# Interface mutations in a nanobody designed against a JetD domain protein

The target is the Wadjet protein JetD C-terminal domain-containing protein from Clostridium perfringens.

Target sequence: MYLGDIDYEGIVIYESFYKYFSNKYNVKPFVNGYIKMIDKVEVLDFELPLTKDGQNRNIQDIFFANFNLAYKSRIHNILEDNLYIPQEILNIKDL

Starting nanobody, numbered sequentially along the chain: QVQLVESGGGLVQAGGSLRLSCAASGFSISDYVAHWYRQAPGKEREWVAAIGAGSGYTHYADSVKGRFTISRDNAKNTVYLQMNSLKPEDTAVYYCNVRLYLRYGRYDEYWGQGTQVTVSA

Here is the predicted structure of the unmutated complex.
């Protein structure tokens, strides 16, 4: 399973990996990890950092198809606000 | 049409327990982060606990950690606060709040009217 930052580049990397390997392997993100990241942001009222410079922003619907409408919309809104969620918001006990 | 209604408050002796409920109507809380707040007379409203929408992630104020437990039952459209080992300092009106992130730090947000909890020495 794949887990990383919720930012444009992390999503593009996942989607490129999916496109290349999905015919041989079951390629899936760690959805529960991403849901935990988003829930922690909202529960802790965490101030999100700005999207880092120079990111590849060519995202498609491969990553987002793994989420229900509410979480899909939340991720889109964060990215469109030029913000991201660092994976470091998770700690070992969250996993 | 949309509302949150708290219940389960009352008068209890120190060391006792209460279970608060927050029932939503007119909308589904399934996508909302849920919170409990409390406000004692003459004091600012104080955050108590929160539970995430999808993961079950919980977080508590230090003053209640280990004594209070927040939970949710999305099938019943209800949030709970189990309060154990109550102290006179826990006396307050308890408010239920639910939030769904929109953009730029803004939330779709609803508040209940509150339920009184009184803890006697």
């Amino acid at each position: 399973m794949y887990l990383g930052d919720i930012d444009y580049e992390g999503i593009v990397i996942y989607e490129s990996f999916y496109k290349y390997f999905s015919n041989k392997y079951n390629v899936k993100p760690f959805v529960n990890g991403y849901i935990k990241m988003i829930d922690k942001v909202e529960v802790l009222d965490f101030e999100l950092p700005l999207t880092k410079d120079g990111q590849n922003r060519n995202i498609q619907d491969i990553f987002f198809a793994n989420f229900n409408l509410a979480y899909k919309s939340r991720i889109h809104n964060i990215l469109e606000d030029n913000l991201y969620i660092p994976q470091e918001i998770l700690n070992i006990k969250d996993l | 049409q949309v509302q949150l209604v708290e219940s389960g408050g009352g008068l209890v002796q120190a060391g006792g327990s209460l279970r608060l409920s927050c029932a939503a109507s007119g909308f589904s809380i399934s996508d909302y982060v849920a919170h409990w707040y409390r406000q004692a007379p003459g004091k600012e409203r104080e955050w108590v606990a929160a539970i995430g929408a999808g993961s079950g992630y919980t977080h508590y104020a230090d003053s209640v950690k280990g004594r209070f437990t927040i939970s949710r039952d999305n099938a019943k459209n209800t949030v709970y606060l189990q309060m154990n080992s109550l102290k006179p300092e826990d006396t307050a009106v308890y408010y239920c709040n639910v939030r769904l992130y929109l953009r730029y730090g803004r939330y779709d947000e609803y508040w209940g009217q509150g339920t009184q909890v009184t803890v006697s020495a």

All structures and outcomes here are computed rather than measured, with each effect drawn from a comparison of predicted interfaces.

## The binding loops and the target helices

After V33I/A53S/Y101R/L102G, the binder is predicted to bind much as before, so the starting design remains the incumbent, the best design so far. Binder I33 rests against target E42 and V43 just as valine does, and S53 adds hydrogen bonds to target D39, Y71 and R74. In CDR3, binder R103 gains contact with target E80, but positions 101 and 102 lose their hydrogen bonds to target D81 and N77, respectively. The gains and losses may cancel.

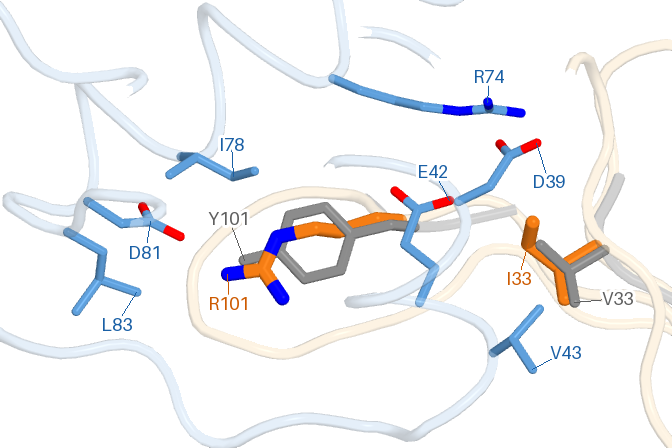
Y101R and V33I near target E42, V43 and D81, with old side chains in gray, new ones in orange and target residues in blue. Here and below, any dashes link polar atoms that lie close in one sampled model; the description keeps to bonds found in a majority of the models.

In the Y57N mutant, predicted recognition of the target is far poorer. The incumbent's CDR2 tyrosine lies across target K36, K40, V43 and L44, whereas the mutant cannot be placed reliably on the target. Lysine stems and aliphatic side chains offer a broad nonpolar surface, which a short, polar asparagine probably cannot cover.

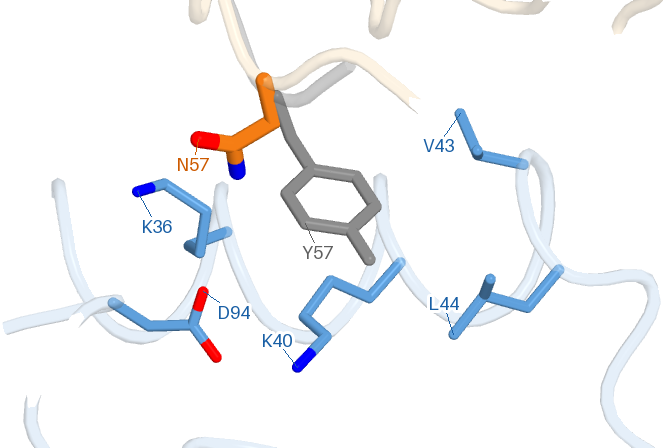
Y57N laid onto the incumbent's pose, with target K36, K40, V43 and L44.

For L100Q, the computed verdict on binding is neutral. The CDR3 leucine only grazes target R74, while glutamine settles against it. Binder H35 also meets target V43, and binder Y101 adds a backbone hydrogen bond to target E42 and contact with I78. These extra contacts bring no evident advantage, and the mutation is not kept.

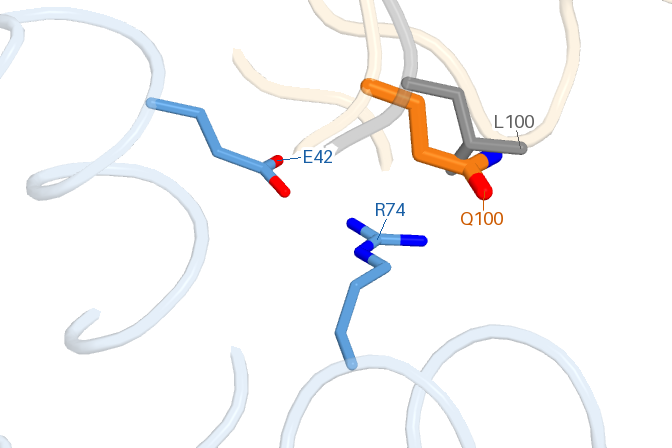
L100Q beside target E42 and R74.

I51N/G52P/S55N/Y107W is flagged as far looser than the incumbent in predicted binding. Binder S55 originally hydrogen-bonds to target D39 and lies against I35 and K36, while the other three residues make only glancing contact with target D39, V43 or D45. The mutant has no dependable pose. Proline in place of a flexible glycine could distort CDR2, although no single mutation is isolated.

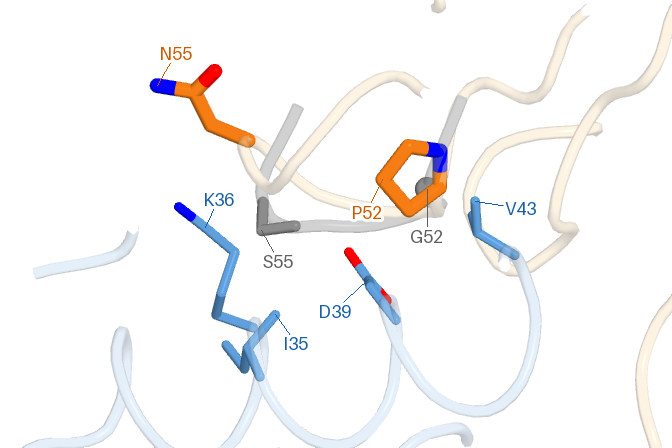
S55N and G52P laid onto the incumbent's pose, with target I35, K36, D39 and V43.

I51T/Y57H/L100F/Y104F versus the incumbent gives a large predicted binding advantage to the incumbent. The mutations replace binder Y57 on the helix carrying target K36 and V43, binder Y104 at target D81, and two residues that only brush the target. No convincing complex emerges. Loss of Y57 is a plausible cause, given Y57N, but the other mutations may contribute.

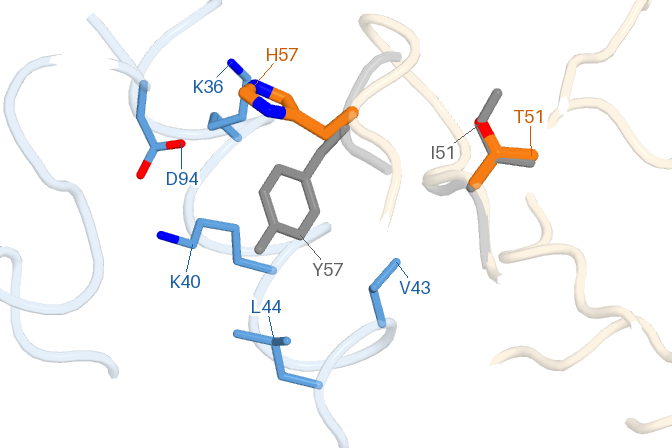
Y57H and I51T superposed on the incumbent's pose, near target K36, K40, V43 and L44.

After D31Y/G52S/G54H/G56R, the binder is expected to bind far more loosely. In the incumbent, the backbone of binder D31 hydrogen-bonds to target R74, and that of binder G54 to target D39 and Y71. The mutant's placement is too uncertain to assign contacts. Replacing three CDR2 glycines at once may crowd or reshape the turn beside target D39, though the CDR1 mutation cannot be excluded as a cause.

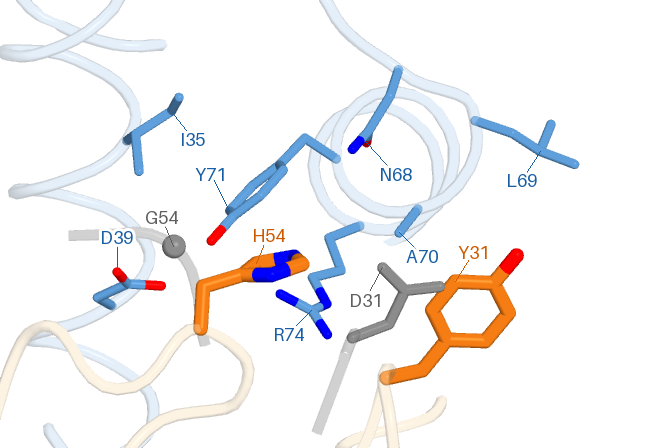
G54H and D31Y with target D39, A70, Y71 and R74.

## CDR3 side chains and the CDR2 turn

In the Y104K mutant, predicted recognition is intact, and the incumbent stands. Binder residue 104 keeps its backbone hydrogen bond to target D81, while its packing shifts from D81 to target L83. A main-chain bond does not require an aromatic ring, which may explain the tolerance. The lysine forms no salt bridge despite the nearby acids.

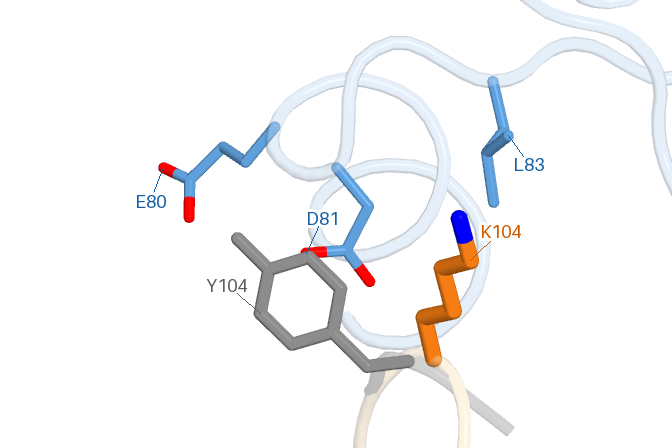
Y104K beside target E80, D81 and L83.

For L100W, the modelled effect on binding is neutral. Tryptophan reaches target A70, replacing leucine's faint contact with target R74. Binder Y101 gains a hydrogen bond to the backbone of target E42, while binder V33 loses contact with target V43. Since both glutamine and tryptophan are accepted without benefit, position 100 appears permissive, and leucine stays.

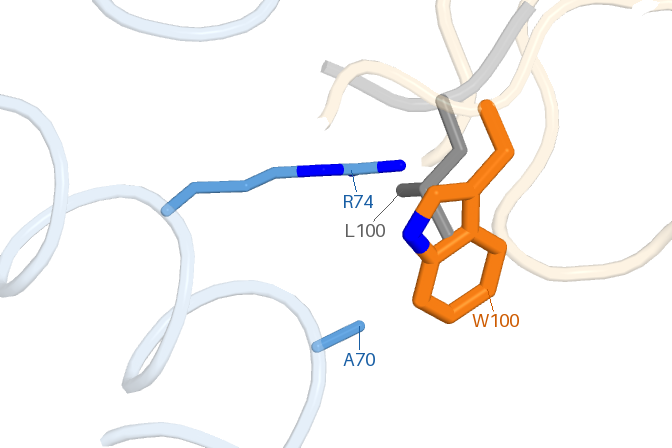
L100W with target A70 and R74.

Y101M versus the incumbent is a tie in predicted binding. Methionine cannot reproduce the tyrosine's hydrogen bond to target D81, but it stays against target E42 and adds nonpolar contact with I78. Binder Y104 shifts its packing from target D81 to L48 and L83, and hydrogen-bonds to the L48 backbone. The lost bond seems dispensable or compensated, and the mutation is not adopted.

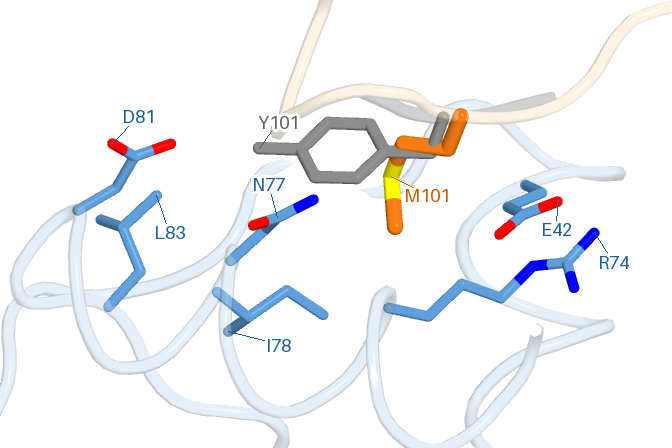
Y101M among target E42, I78, D81 and L83.

After V33I/G52A/A53S/Y101R, the binder is predicted to bind more loosely. Binder I33 keeps valine's contacts, A52 presses on target D39, S53 hydrogen-bonds to target E42 and R74, and R101 only skims target L83. Binder D31 gains a salt bridge to target R74, but binder G54 loses its backbone bond to target D39, and binder A50 leaves target V43. The added methyl at 52 may displace CDR2. However, the earlier neutral mutant sharing the other three mutations also carries L102G, so G52A is not isolated.

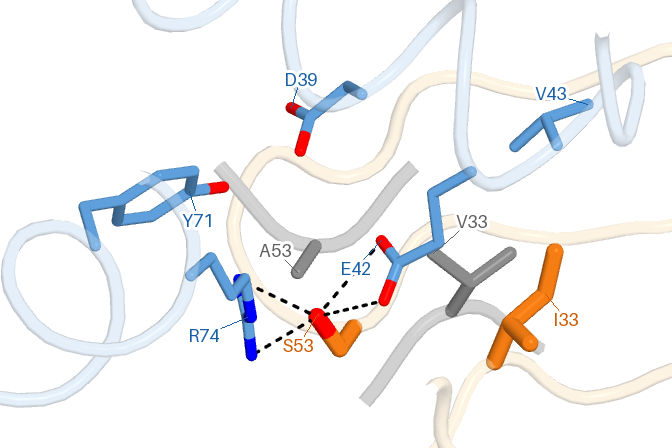
V33I and A53S with target D39, E42, V43 and R74.

In the G54F mutant, modelled recognition is essentially unchanged, and glycine is retained. Phenylalanine preserves the backbone hydrogen bond to target D39 and trades the one to Y71 for packing against target Y71 and R74. Elsewhere, binder Y101 gains hydrogen bonds to target E42 and D45, while binder Y104 loses its bond to target D81. This corner of CDR2 apparently has room for a ring.

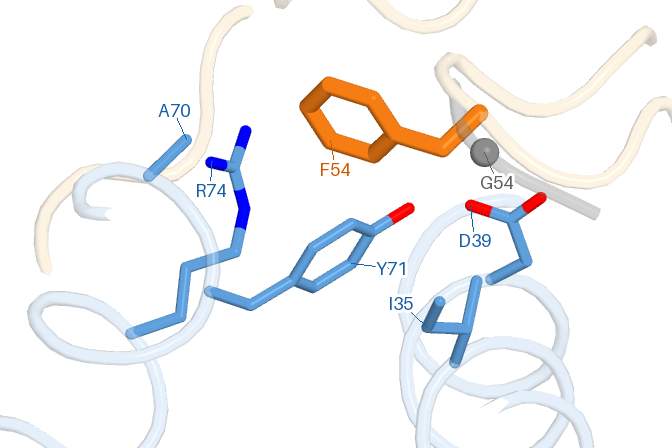
G54F beside target D39, Y71 and R74.

For I51P/G52F/Y104L/Y107L, the predicted binding verdict is strongly unfavorable. Of the original binder residues, only Y104 makes substantial contact, at target D81, and the mutant finds no trustworthy pose. Proline at 51 removes a backbone hydrogen-bond donor, and phenylalanine at 52 adds bulk near target D39 and V43. Either could disturb CDR2, but their effects cannot be separated from those of the CDR3 mutations.

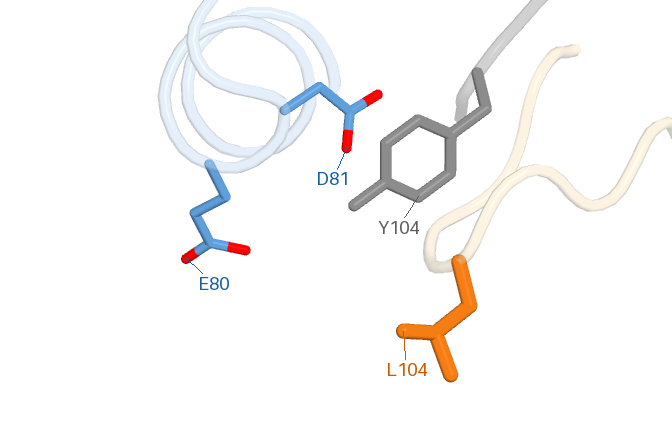
Y104L laid onto the incumbent's pose, beside target E80 and D81.

Y107G is flagged as probably indistinguishable from the incumbent in computed binding. The tyrosine's marginal contact with target D45 disappears, as does the backbone hydrogen bond from binder Y104 to target D81. That a whole ring can be removed suggests position 107 contributes little here. The incumbent is unchanged.

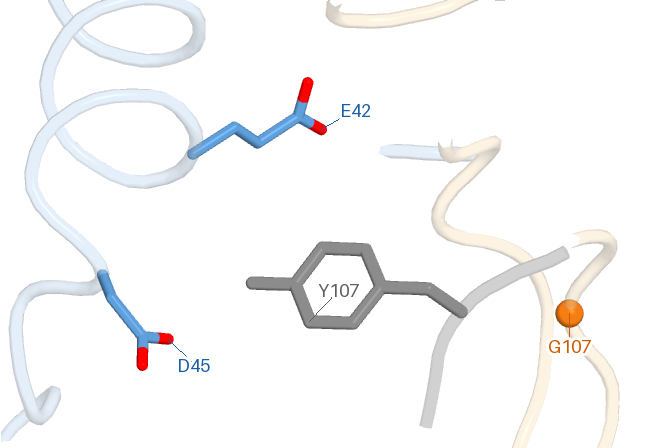
Y107G near target E42 and D45.

## The target surface from I35 to F46

Y101R versus the incumbent gives the predicted binding advantage to the mutant, which becomes the new incumbent. Tyrosine's packing on target E42 and hydrogen bond to D81 give way to light contacts with target E42, L48 and N77. Binder R103 gains contact with target E80, and binder D31 loses target A70. These contacts do not readily explain the gain, although a positive charge may suit the acidic surroundings. The two earlier mutants containing Y101R show no gain, so their other mutations may mask it.

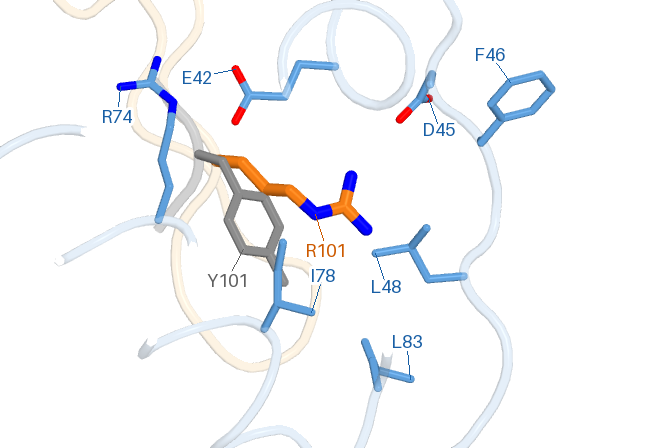
Y101R among target E42, D45, F46 and L48.

After G56T, the binder is predicted to bind more tightly, and the mutation is carried forward with Y101R. Glycine scarcely reaches target D39, whereas threonine hydrogen-bonds to it through both backbone and side chain and nestles against target I35 and K36. Binder S55 gives up its side-chain bond to D39 and its contact with K36, while binder Y57 gains packing on target D39 and L44. Threonine plausibly fits because it offers a hydroxyl to the carboxylate and a methyl to the adjacent nonpolar surface.

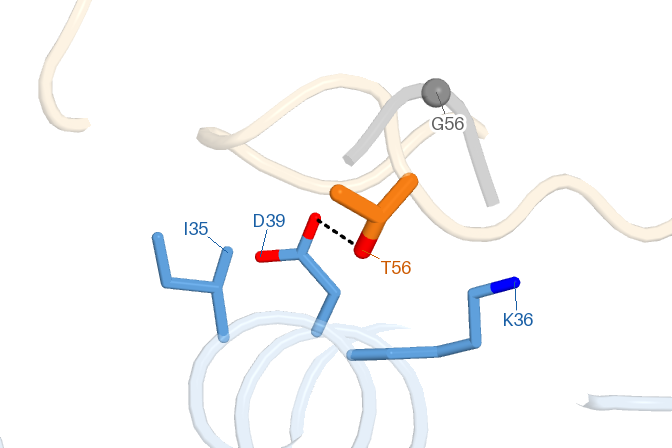
G56T with target I35, K36 and D39.

In the Y57R mutant, predicted recognition is much poorer. The incumbent's tyrosine covers target D39, K40, V43 and L44, and with arginine no reliable arrangement is found. Arginine is long but lacks the aromatic ring, and its charge would lie near target K36 and K40. Because uncharged asparagine also fares badly, loss of ring packing is the simpler shared explanation.

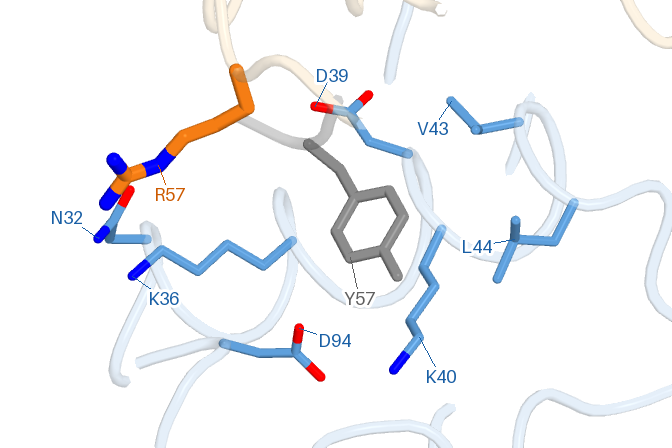
Y57R near target K36, D39, K40, V43 and L44.

For I29L/A34G/R101F/E109D, the computed binding verdict is favorable, and all four mutations enter the incumbent. In the preceding design, which carries T56, binder R101 forms a salt bridge with target D45 and a hydrogen bond to the F46 backbone. Phenylalanine instead lies against target E42 and D45. Binder positions 29, 34 and 109 make no stable target contact before or after.

Elsewhere, binder D31 gains a salt bridge to target R74, and binder T56 and Y57 add contacts with target K36. Binder Y57 loses target L44, and binder R103 loses its salt bridge to target E80. The gain could come from the new ring or from indirect changes in loop shape, and no one mutation can be credited.

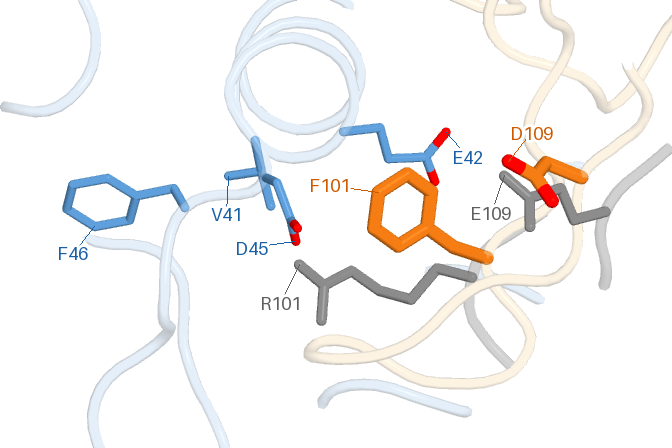
R101F and E109D with target V41, E42, D45 and F46.

T56G is flagged as looser than the incumbent in predicted binding, so threonine stays. The reversion removes packing on target I35 and K36, along with hydrogen bonds to D39 and the K36 backbone. Binder S55 resumes its contacts with these three residues, apparently without making up the loss, and binder Y104 loses target V41 and E42. The result supports the value of T56 in a second sequence background.

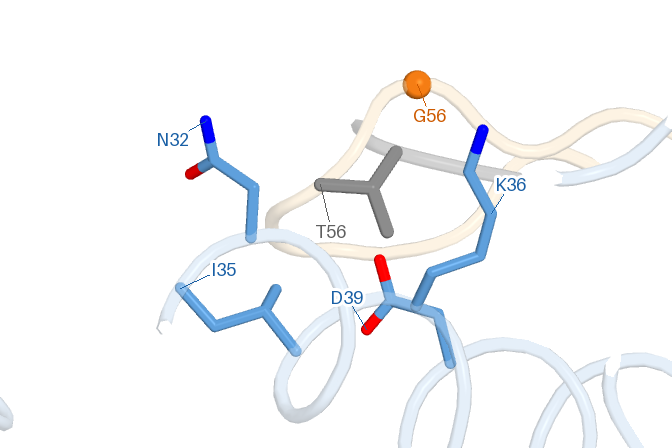
T56G beside target N32, I35, K36 and D39.

Y57R versus the incumbent, which now carries F101, gives a large predicted binding advantage to the incumbent. Here the tyrosine spans target K36, D39, K40 and V43, and the arginine mutant again lacks a credible pose. The intervening changes in CDR1 and CDR3 do not seem to relieve the dependence on this ring.

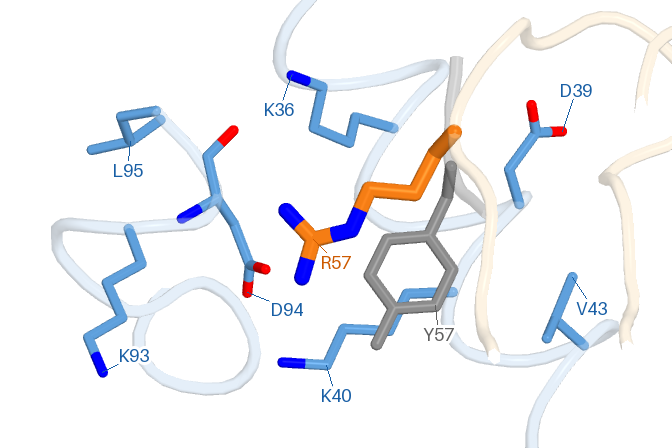
Y57R overlaid on the incumbent's pose, with target K36, D39, K40 and V43.

## The interface as a whole

The best design overall is the starting nanobody with I29L/A34G/G56T/Y101F/E109D. Its interface is modelled with confidence, and its predicted binding is far better than that of the starting design.

Final sequence: QVQLVESGGGLVQAGGSLRLSCAASGFSLSDYVGHWYRQAPGKEREWVAAIGAGSTYTHYADSVKGRFTISRDNAKNTVYLQMNSLKPEDTAVYYCNVRLFLRYGRYDDYWGQGTQVTVSA

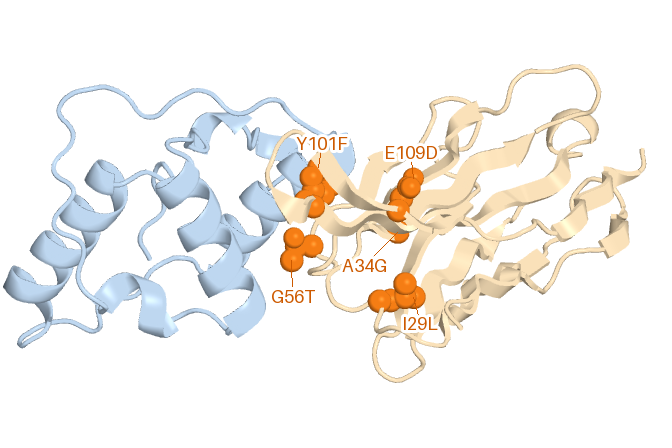
The final complex, with the target in pale blue, the binder in pale orange and side chains that differ from the start as orange spheres.

The predictions favor a binder whose CDR2 lies closely along the target helix from I35 to L44. The clearest preferences are tyrosine at binder position 57, spread over target K36, D39, K40 and V43, and threonine at 56, which combines hydrogen bonding to target D39 with packing on I35 and K36. The backbones of binder residues 54 to 56 all bond to D39, while binder V33 and A50 meet target V43 and binder H59 meets target L44.

Around this center, binder D31 pairs with target R74, and binder F101 and Y104 surround target E42. Position 101 has no single required chemistry: methionine matches tyrosine, arginine improves on it, and phenylalanine is favored only as part of a combined mutant. Binder positions 54, 100, 104 and 107 tolerate the single mutations tried in the starting design, without predicted gain.

The predictions disfavor exchanging the ring at 57 for a short polar or positively charged side chain, and returning 56 to glycine. They also disfavor every combined mutant that alters binder I51 or G52, although neither position is tested alone. Extra contacts do not by themselves signal better predicted binding, and the favored designs preserve the CDR2 backbone bonds to target D39 while filling the space beside it with a small, hydroxyl-bearing side chain.